Engineer: The target is a helix-turn-helix domain-containing protein from Megasphaera.

Target sequence: MGRKKRVPLNPWETAYTTREDGHYIRLGDSFLESKAVQGLNHATFRVLIQMIKACAGKKEFTFSRPYYTQKCGLQNRTVIRAVDELEEKGFIKVVHEKYSRTGNKYAWSNDWKGRK

Starting binder: ESRTAKLDRALEILKKQPHPLAKLIYEYLGGDGPVEDMIALRRRVMAELKKFYKAQGLADEFPRGPEEYSDDEALELNFKAAEILQ

Folding the sequences together gives this model.
């Protein structure tokens, strides 16, 4: 679906006055309306959104807690707890690597979909 | 034992310890509220933590450079330091 003409932006699509952002994430209605997502702690949902942004569409991704703690305006303990909740509720799984960077590597999990 | 439970215990230990490293770890774990530069704080904590492990005779438990650990690995090293400082 190519786009050659500018389309008027909805107010929520970017924080700029007249220009688009370079990247957007897609969130489906069934995801947003699911009991699993609605049941997440509010801060956890904010972290989840940042993870979805960080993955750039990949099934495995790195997520730097210090970086995203800063970007979310949250306390580190809040982000630590949020990641634990996402793991416990089946949204993500940790990927163990020999070589480590500052961020953990995670994989998306579908386990949350089996929990109504 | 969950990471959240380890975190809560570490925070309780650290808030009672006068050692400068305890105060630094406490801040890193989020005991003092939001931190303006969390990336710099983590880097500083990990550097000081490596020195602490060496001073304790535990260099083998911190074999890599301070910036060569994942976030979860860094947390575990800090949780252990809290137990040692207790």
């Amino acid at each position: 679906m190519g786009r050659k003409k500018r389309v008027p932006l909805n107010p929520w699509e970017t924080a700029y006055t007249t220009r688009e952002d370079g990247h957007y994430i897609r969130l489906g209605d069934s995801f947003l309306e699911s009991k699993a997502v609605q049941g997440l702690n509010h801060a956890t949902f904010r972290v989840l959104i940042q993870m979805i942004k960080a993955c750039a569409g990949k099934k495995e991704f790195t997520f730097s807690r210090p970086y995203y703690t800063q970007k979310c305006g949250l306390q580190n303990r809040t982000v630590i707890r949020a990641v634990d909740e996402l793991e416990e509720k089946g949204f993500i799984k940790v990927v163990h690597e020999k070589y480590s960077r500052t961020g953990n590597k995670y994989a998306w999990s579908n386990d949350w979909k089996g929990r109504k | 034992e969950s990471r959240t439970a380890k975190l809560d215990r570490a925070l309780e230990i650290l808030k009672k310890q006068p050692h400068p490293l305890a105060k630094l770890i406490y801040e890193y774990l989020g005991g003092d509220g939001p931190v303006e530069d969390m990336i710099a704080l983590r880097r500083r904590v990990m550097a000081e933590l490596k020195k602490f492990y060496k001073a304790q005779g535990l260099a083998d438990e911190f074999p890599r450079g301070p910036e060569e650990y994942s976030d979860d690995e860094a947390l575990e090293l800090n949780f252990k330091a809290a137990e040692i400082l207790q």

Analyst: All structures and effects discussed here are predictions from a structural model, plausible but not verified by measurement.

Engineer: What happens if the binder's first helix takes arginine 3 to glutamine and threonine 4 to asparagine?

Analyst: The pair is predicted to destabilize the complex. Arg3 forms salt bridges with the target's Asp84 and Glu87, while Thr4 hydrogen-bonds to that same aspartate and rests against target Arg81. The mutant has no reliable placement, and neither replacement can be blamed alone.

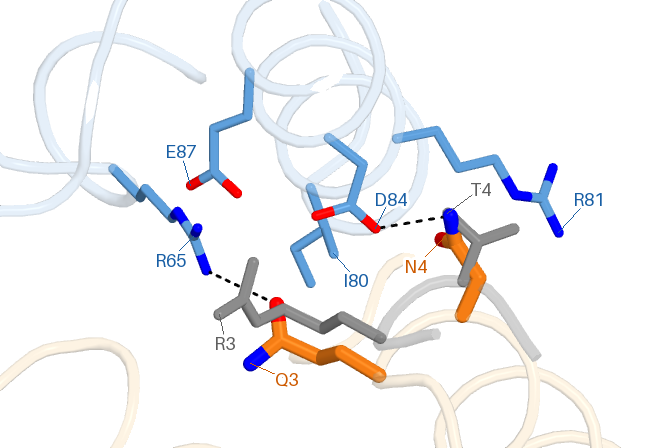
Arginine 3 to glutamine and threonine 4 to asparagine near target Arg81, Asp84 and Glu87, with old side chains gray, new ones orange and target residues blue. In every panel, a dashed line is a polar contact in that particular model; only those that persist from model to model count as bonds in the text.

Engineer: And leucine 7 to glutamine, in the same helix?

Analyst: That is predicted to destabilize the complex. Leu7 lies against the target's Arg77 and Ile80. The mutant's position is uncertain, but a polar amide probably suits this greasy patch less well.

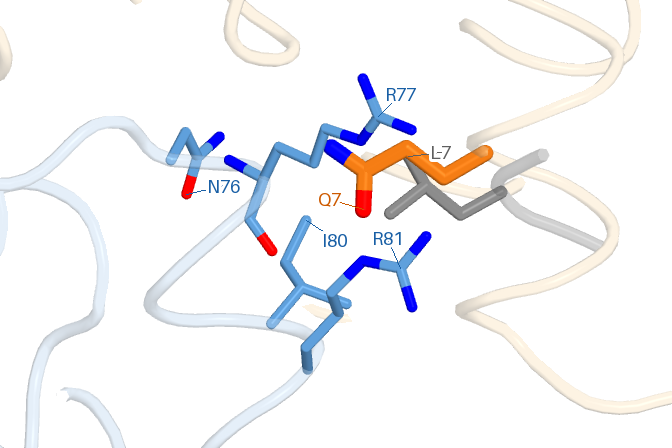
Leucine 7 to glutamine beside target Arg77 and Ile80.

Engineer: How about leucine 7 to lysine, serine 70 to arginine and glutamate 73 to leucine?

Analyst: A large destabilization is predicted, with no dependable binding arrangement. In the baseline, Ser70 makes a backbone hydrogen bond with target Arg101, and Glu73 bonds to target Ser100. Besides replacing Leu7, the mutant brings positive charges toward an arginine-rich surface, which may repel them.

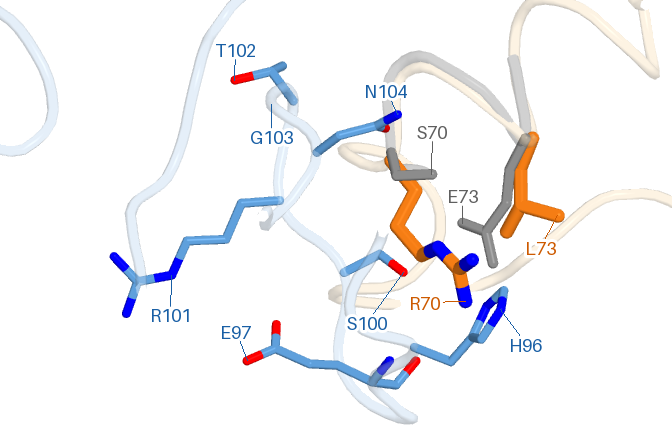
Serine 70 to arginine and glutamate 73 to leucine, overlaid on the baseline pose near target Ser100 and Arg101.

Engineer: What about arginine 3 to lysine with leucine 75 to lysine?

Analyst: Together they are predicted to destabilize the complex greatly, leaving its geometry unresolved. Position 3 keeps its charge, but Leu75, in the fourth helix, normally covers target Ile80. A charge on that hydrophobic contact is a plausible culprit, though not an isolated one.

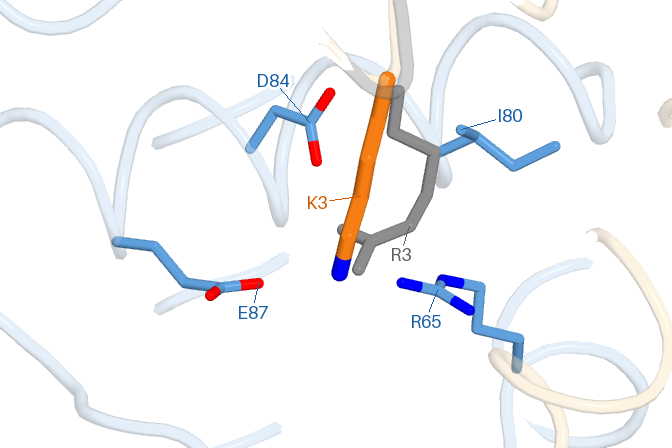
Arginine 3 to lysine, overlaid on the baseline pose near target Asp84 and Glu87.

Engineer: Suppose we take tyrosine 69 to phenylalanine and aspartate 72 to glutamine.

Analyst: The model predicts a less stable complex. Tyr69 only grazes the target's loop from Ser100 to Thr102, whereas Asp72 pairs with target Arg65 and hydrogen-bonds to Asn104. Glutamine gives up the charge, but the mutant docks too uncertainly to show what matters.

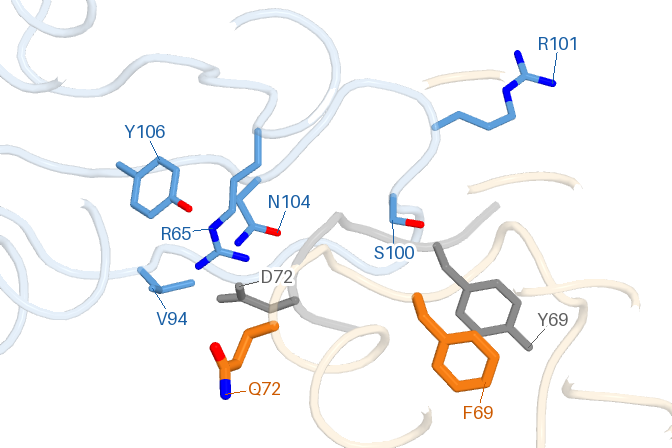
Aspartate 72 to glutamine and tyrosine 69 to phenylalanine near target Arg65, Arg101 and Asn104.

Engineer: What does arginine 3 to proline do?

Analyst: It is predicted to leave stability essentially unchanged, so the baseline stays. Proline rests on target Asp84 and loses the salt bridges, yet it also removes a positive charge near target Arg65 and is often tolerated at a helix's start. Those bridges appear dispensable.

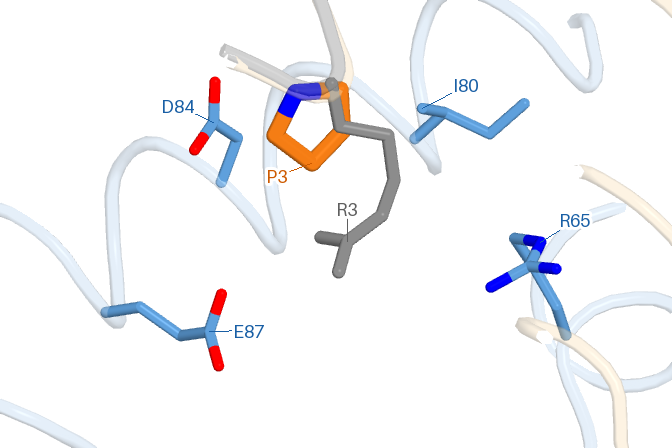
Arginine 3 to proline near target Arg65, Asp84 and Glu87.

Engineer: And leucine 7 to glutamate, glycine 33 to leucine and tyrosine 69 to glutamate?

Analyst: This mutant is predicted to destabilize the complex severely, and finds no convincing placement. Gly33 sits in a loop skimming target Gln75, where bulk may fit poorly. Leu7's hydrophobic contact and Tyr69's ring also go, so the cause is ambiguous.

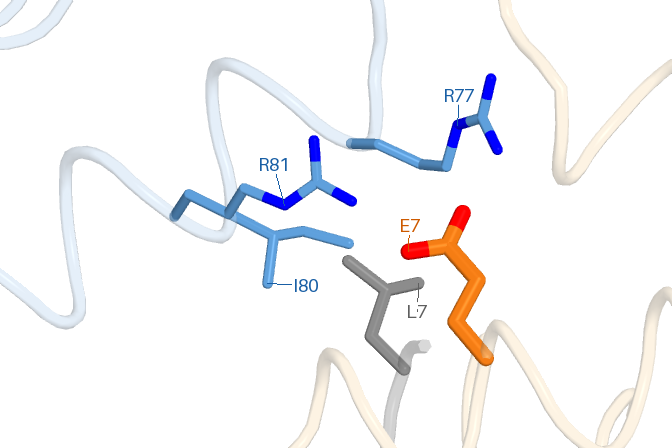
Leucine 7 to glutamate beside target Arg77, Ile80 and Arg81.

Engineer: What about glutamate 68 to phenylalanine, in the loop before the fourth helix?

Analyst: That is predicted to stabilize the complex greatly, and it becomes the baseline. The glutamate hardly reaches target Ser100, while phenylalanine lies against target Arg101. Aromatic rings pair well with arginine's flat, charged end, which may explain the gain.

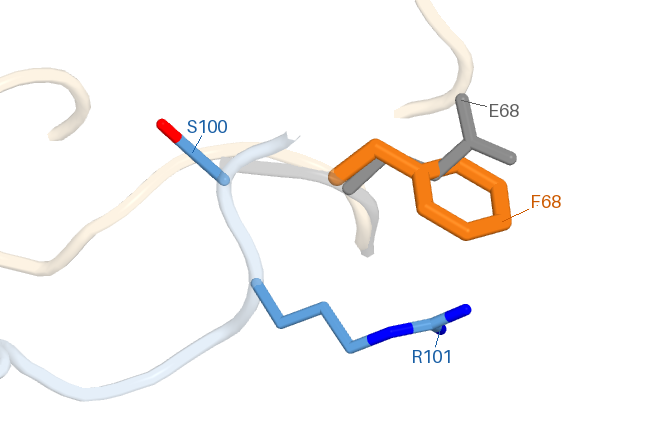
Glutamate 68 to phenylalanine beside target Ser100 and Arg101.

Engineer: From there, how do leucine 11 to alanine and glutamate 73 to lysine fare?

Analyst: They are predicted to destabilize the complex. Leu11, in the first helix, presses on target Arg77, which alanine scarcely reaches. Lys73 loses the glutamate's faint contact with target Ser100. The backbone bond from binder Gly30 to target Arg77 also disappears.

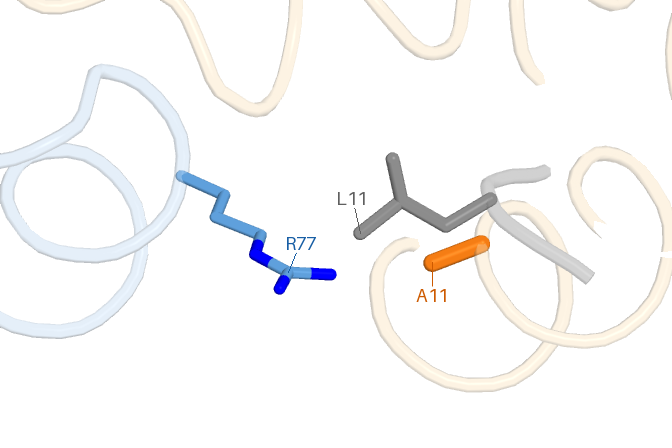
Leucine 11 to alanine beside target Arg77.

Engineer: And arginine 64 to methionine with aspartate 71 to asparagine?

Analyst: Destabilization is predicted. Met64 gains packing against target Tyr99, but Asn71 loses the aspartate's hydrogen bonds to the backbone of target Arg65 and Gly103. A carboxylate accepts bonds from backbone NH groups particularly well, so that loss may outweigh the packing.

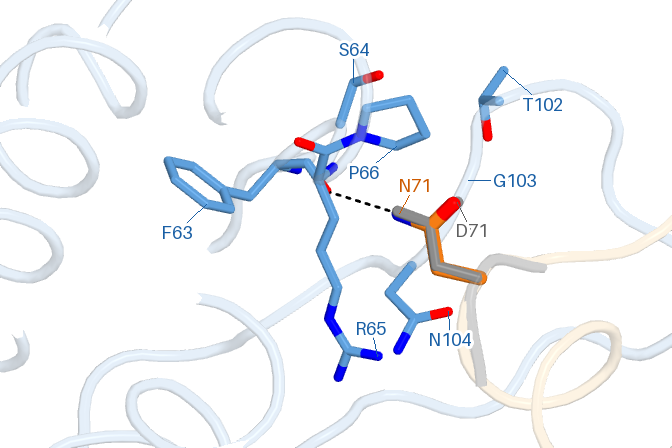
Aspartate 71 to asparagine among target Arg65, Gly103 and Asn104.

Engineer: What about glutamate 67 to methionine alone?

Analyst: It is predicted to destabilize the complex. Both side chains merely brush the target's loop around Arg101, so contacts explain little. Negative charge may help near this basic surface.

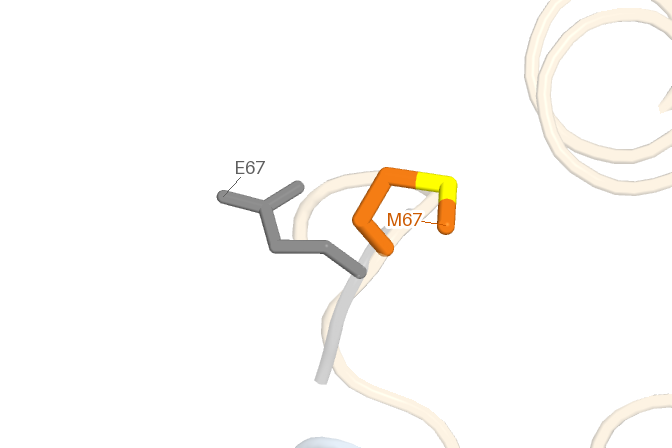
Glutamate 67 to methionine, with no target residue close enough to draw.

Engineer: How does leucine 7 to isoleucine compare?

Analyst: The complex is predicted to lose stability. Isoleucine still meets target Arg77 and Ile80, but binder Thr4 loses its packing on target Arg81, and Asp8 its salt bridge there. Branching near the backbone may disturb the helix's fit, so shape seems to matter alongside hydrophobicity.

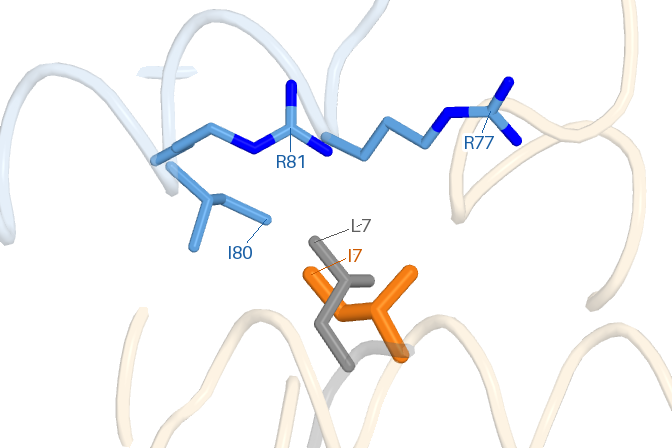
Leucine 7 to isoleucine beside target Arg77, Ile80 and Arg81.

Engineer: Now take methionine 38 to glutamine, arginine 42 to tyrosine and phenylalanine 68 to glutamate.

Analyst: The combination is predicted to stabilize the complex greatly and becomes the baseline. In the third helix, Gln38 keeps methionine's packing on target Thr69 and Gln70 and hydrogen-bonds to Gln70 and Asn76. Tyr42 covers target Pro66 and Thr102 as arginine did, without the positive charge. Binder Asp32 also gains a salt bridge to target Arg77. Position 68 reverts and gives up its packing on target Arg101, so the helix replacements probably drive the gain, in unknown shares.

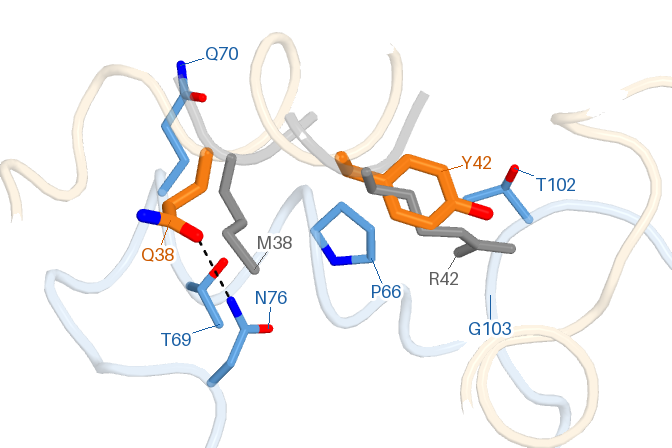
Methionine 38 to glutamine and arginine 42 to tyrosine near target Pro66, Gln70, Asn76 and Thr102.

Engineer: What about threonine 4 to glutamate, leucine 29 to valine and aspartate 37 to glutamate?

Analyst: They are predicted to destabilize the complex sharply, with no trustworthy docking. Leu29 and Asp37 have only marginal target contacts. Glu4 would replace a hydrogen-bond partner of target Asp84 with a like charge, one possible cause.

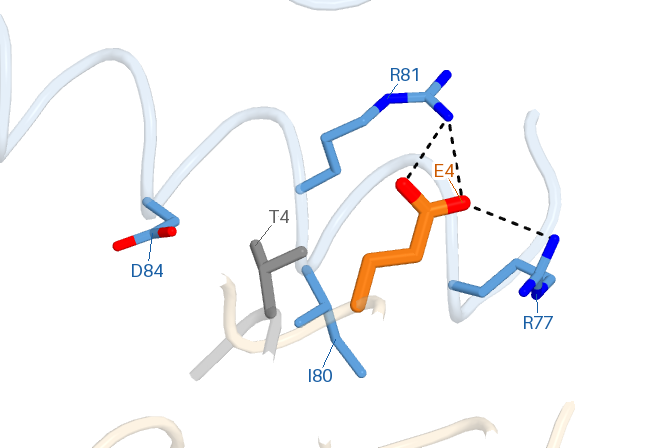
Threonine 4 to glutamate near target Arg81 and Asp84.

Engineer: And tyrosine 69 to aspartate by itself?

Analyst: The prediction is a strongly destabilized complex. Tyr69's backbone now bonds to target Thr102, whereas aspartate just skims target Gly103. Binder Tyr42 and Glu67 lose their hold on that threonine too, suggesting the tyrosine helps position its loop.

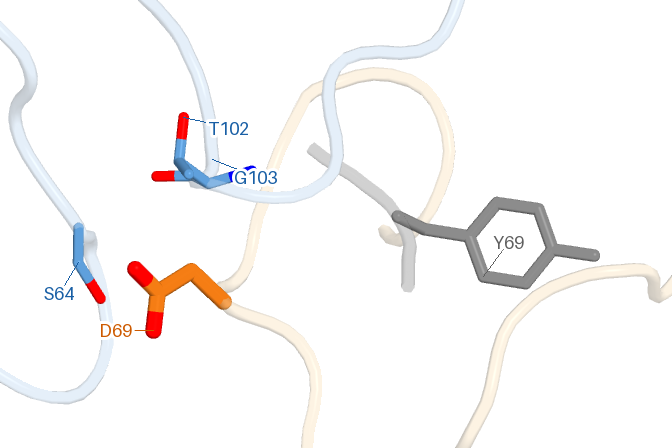
Tyrosine 69 to aspartate, with the old binder overlaid on the new pose near target Thr102 and Gly103.

Engineer: How about aspartate 32 to glutamate, glutamate 36 to valine and glutamate 67 to isoleucine?

Analyst: These loop replacements are predicted to destabilize the complex substantially. Position 32 loses its salt bridge to target Arg77, while positions 36 and 67 lose backbone-mediated bonds to target Gln70 and Thr102. The whole binder shifts, obscuring their separate effects.

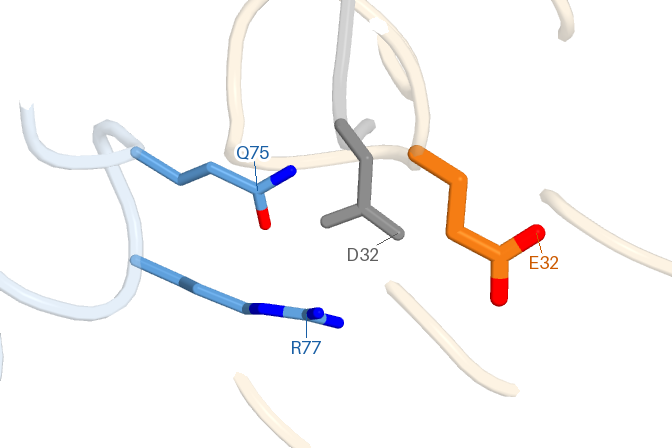
Aspartate 32 to glutamate near target Gln75 and Arg77.

Engineer: And glutamate 36 to lysine with aspartate 71 to leucine?

Analyst: A major loss of stability is predicted, with no well-defined pose. Lysine reverses a charge beside target Gln70, and leucine's side chain cannot reproduce Asp71's bonds to the backbone of target Arg65 and Gly103. Either could contribute.

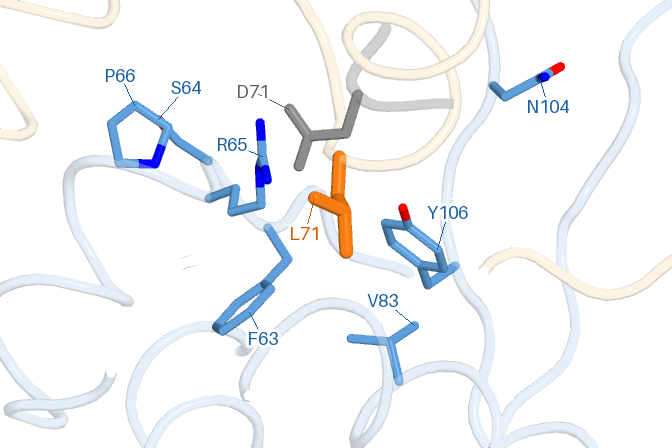
Aspartate 71 to leucine near target Arg65 and Asn104.

Engineer: What about leucine 41 to arginine and asparagine 78 to glutamine, in the third and fourth helices?

Analyst: They are predicted to stabilize the complex, and the baseline adopts both. Neither position consistently touches the target, before or after. Binder Gly33 gains a backbone bond to target Gln75 while Gln38 loses its bond to target Asn76, so contacts offer no clear explanation.

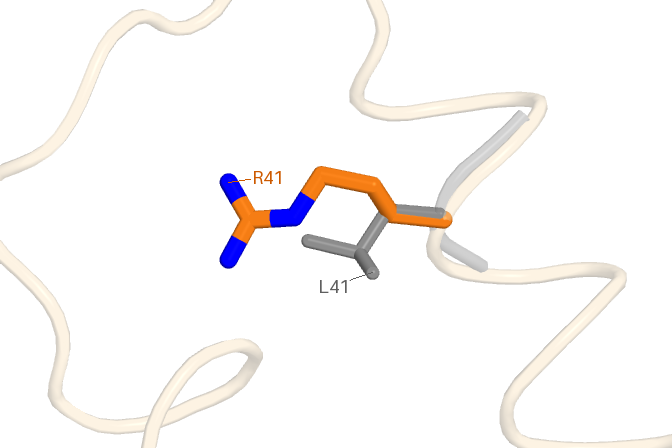
Leucine 41 to arginine, with no target residue close enough to draw.

Engineer: And glutamine 38 to leucine with aspartate 72 to glutamine?

Analyst: That pair is predicted to destabilize the complex greatly. Leu38 packs against target Pro66 and Thr69 but loses the bond to Gln70. Gln72 trades its hydrogen bonds with target Asn104 for contact with Val94. The new packing apparently cannot compensate.

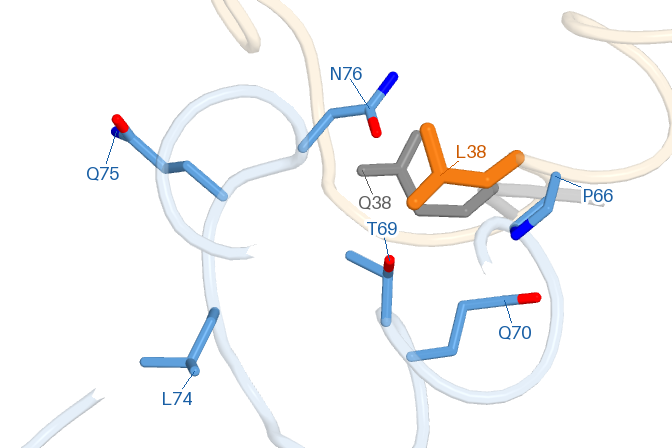
Glutamine 38 to leucine near target Pro66, Thr69 and Gln70.

Engineer: Which design comes out best overall?

Analyst: The one carrying Gln38, Arg41, Tyr42 and Gln78, predicted to form a far more stable complex than the starting binder.

Its sequence: ESRTAKLDRALEILKKQPHPLAKLIYEYLGGDGPVEDQIARYRRVMAELKKFYKAQGLADEFPRGPEEYSDDEALELQFKAAEILQ

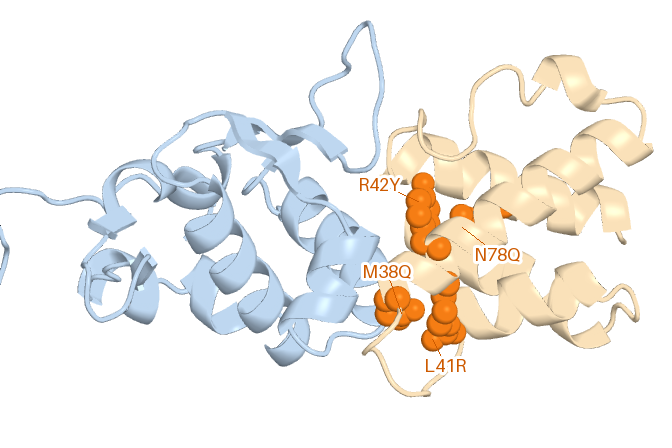
The final complex, with the target pale blue, the binder pale orange and side chains that differ from the start as orange spheres.

Engineer: What does this target want from a binder?

Analyst: The predictions favor leucine at binder position 7 against target Arg77 and Ile80, and tyrosine at 69 by target Thr102, both supported by single replacements, as is glutamate at 67. Combined replacements suggest keeping Thr4 by target Asp84, Leu75 on target Ile80, and Asp71 and Asp72 hydrogen-bonded around target Arg65, Gly103 and Asn104. They also favor Gln38 with Tyr42 over the target's Pro66 to Gln70 stretch. Phenylalanine at 68 helps in an earlier baseline but is untested alongside that pair, and position 3 tolerates proline.

The predictions argue against polar or beta-branched side chains at 7 and, more tentatively, against charges on the hydrophobic contacts or exchanging the hydrogen-bonding aspartates for neutral residues.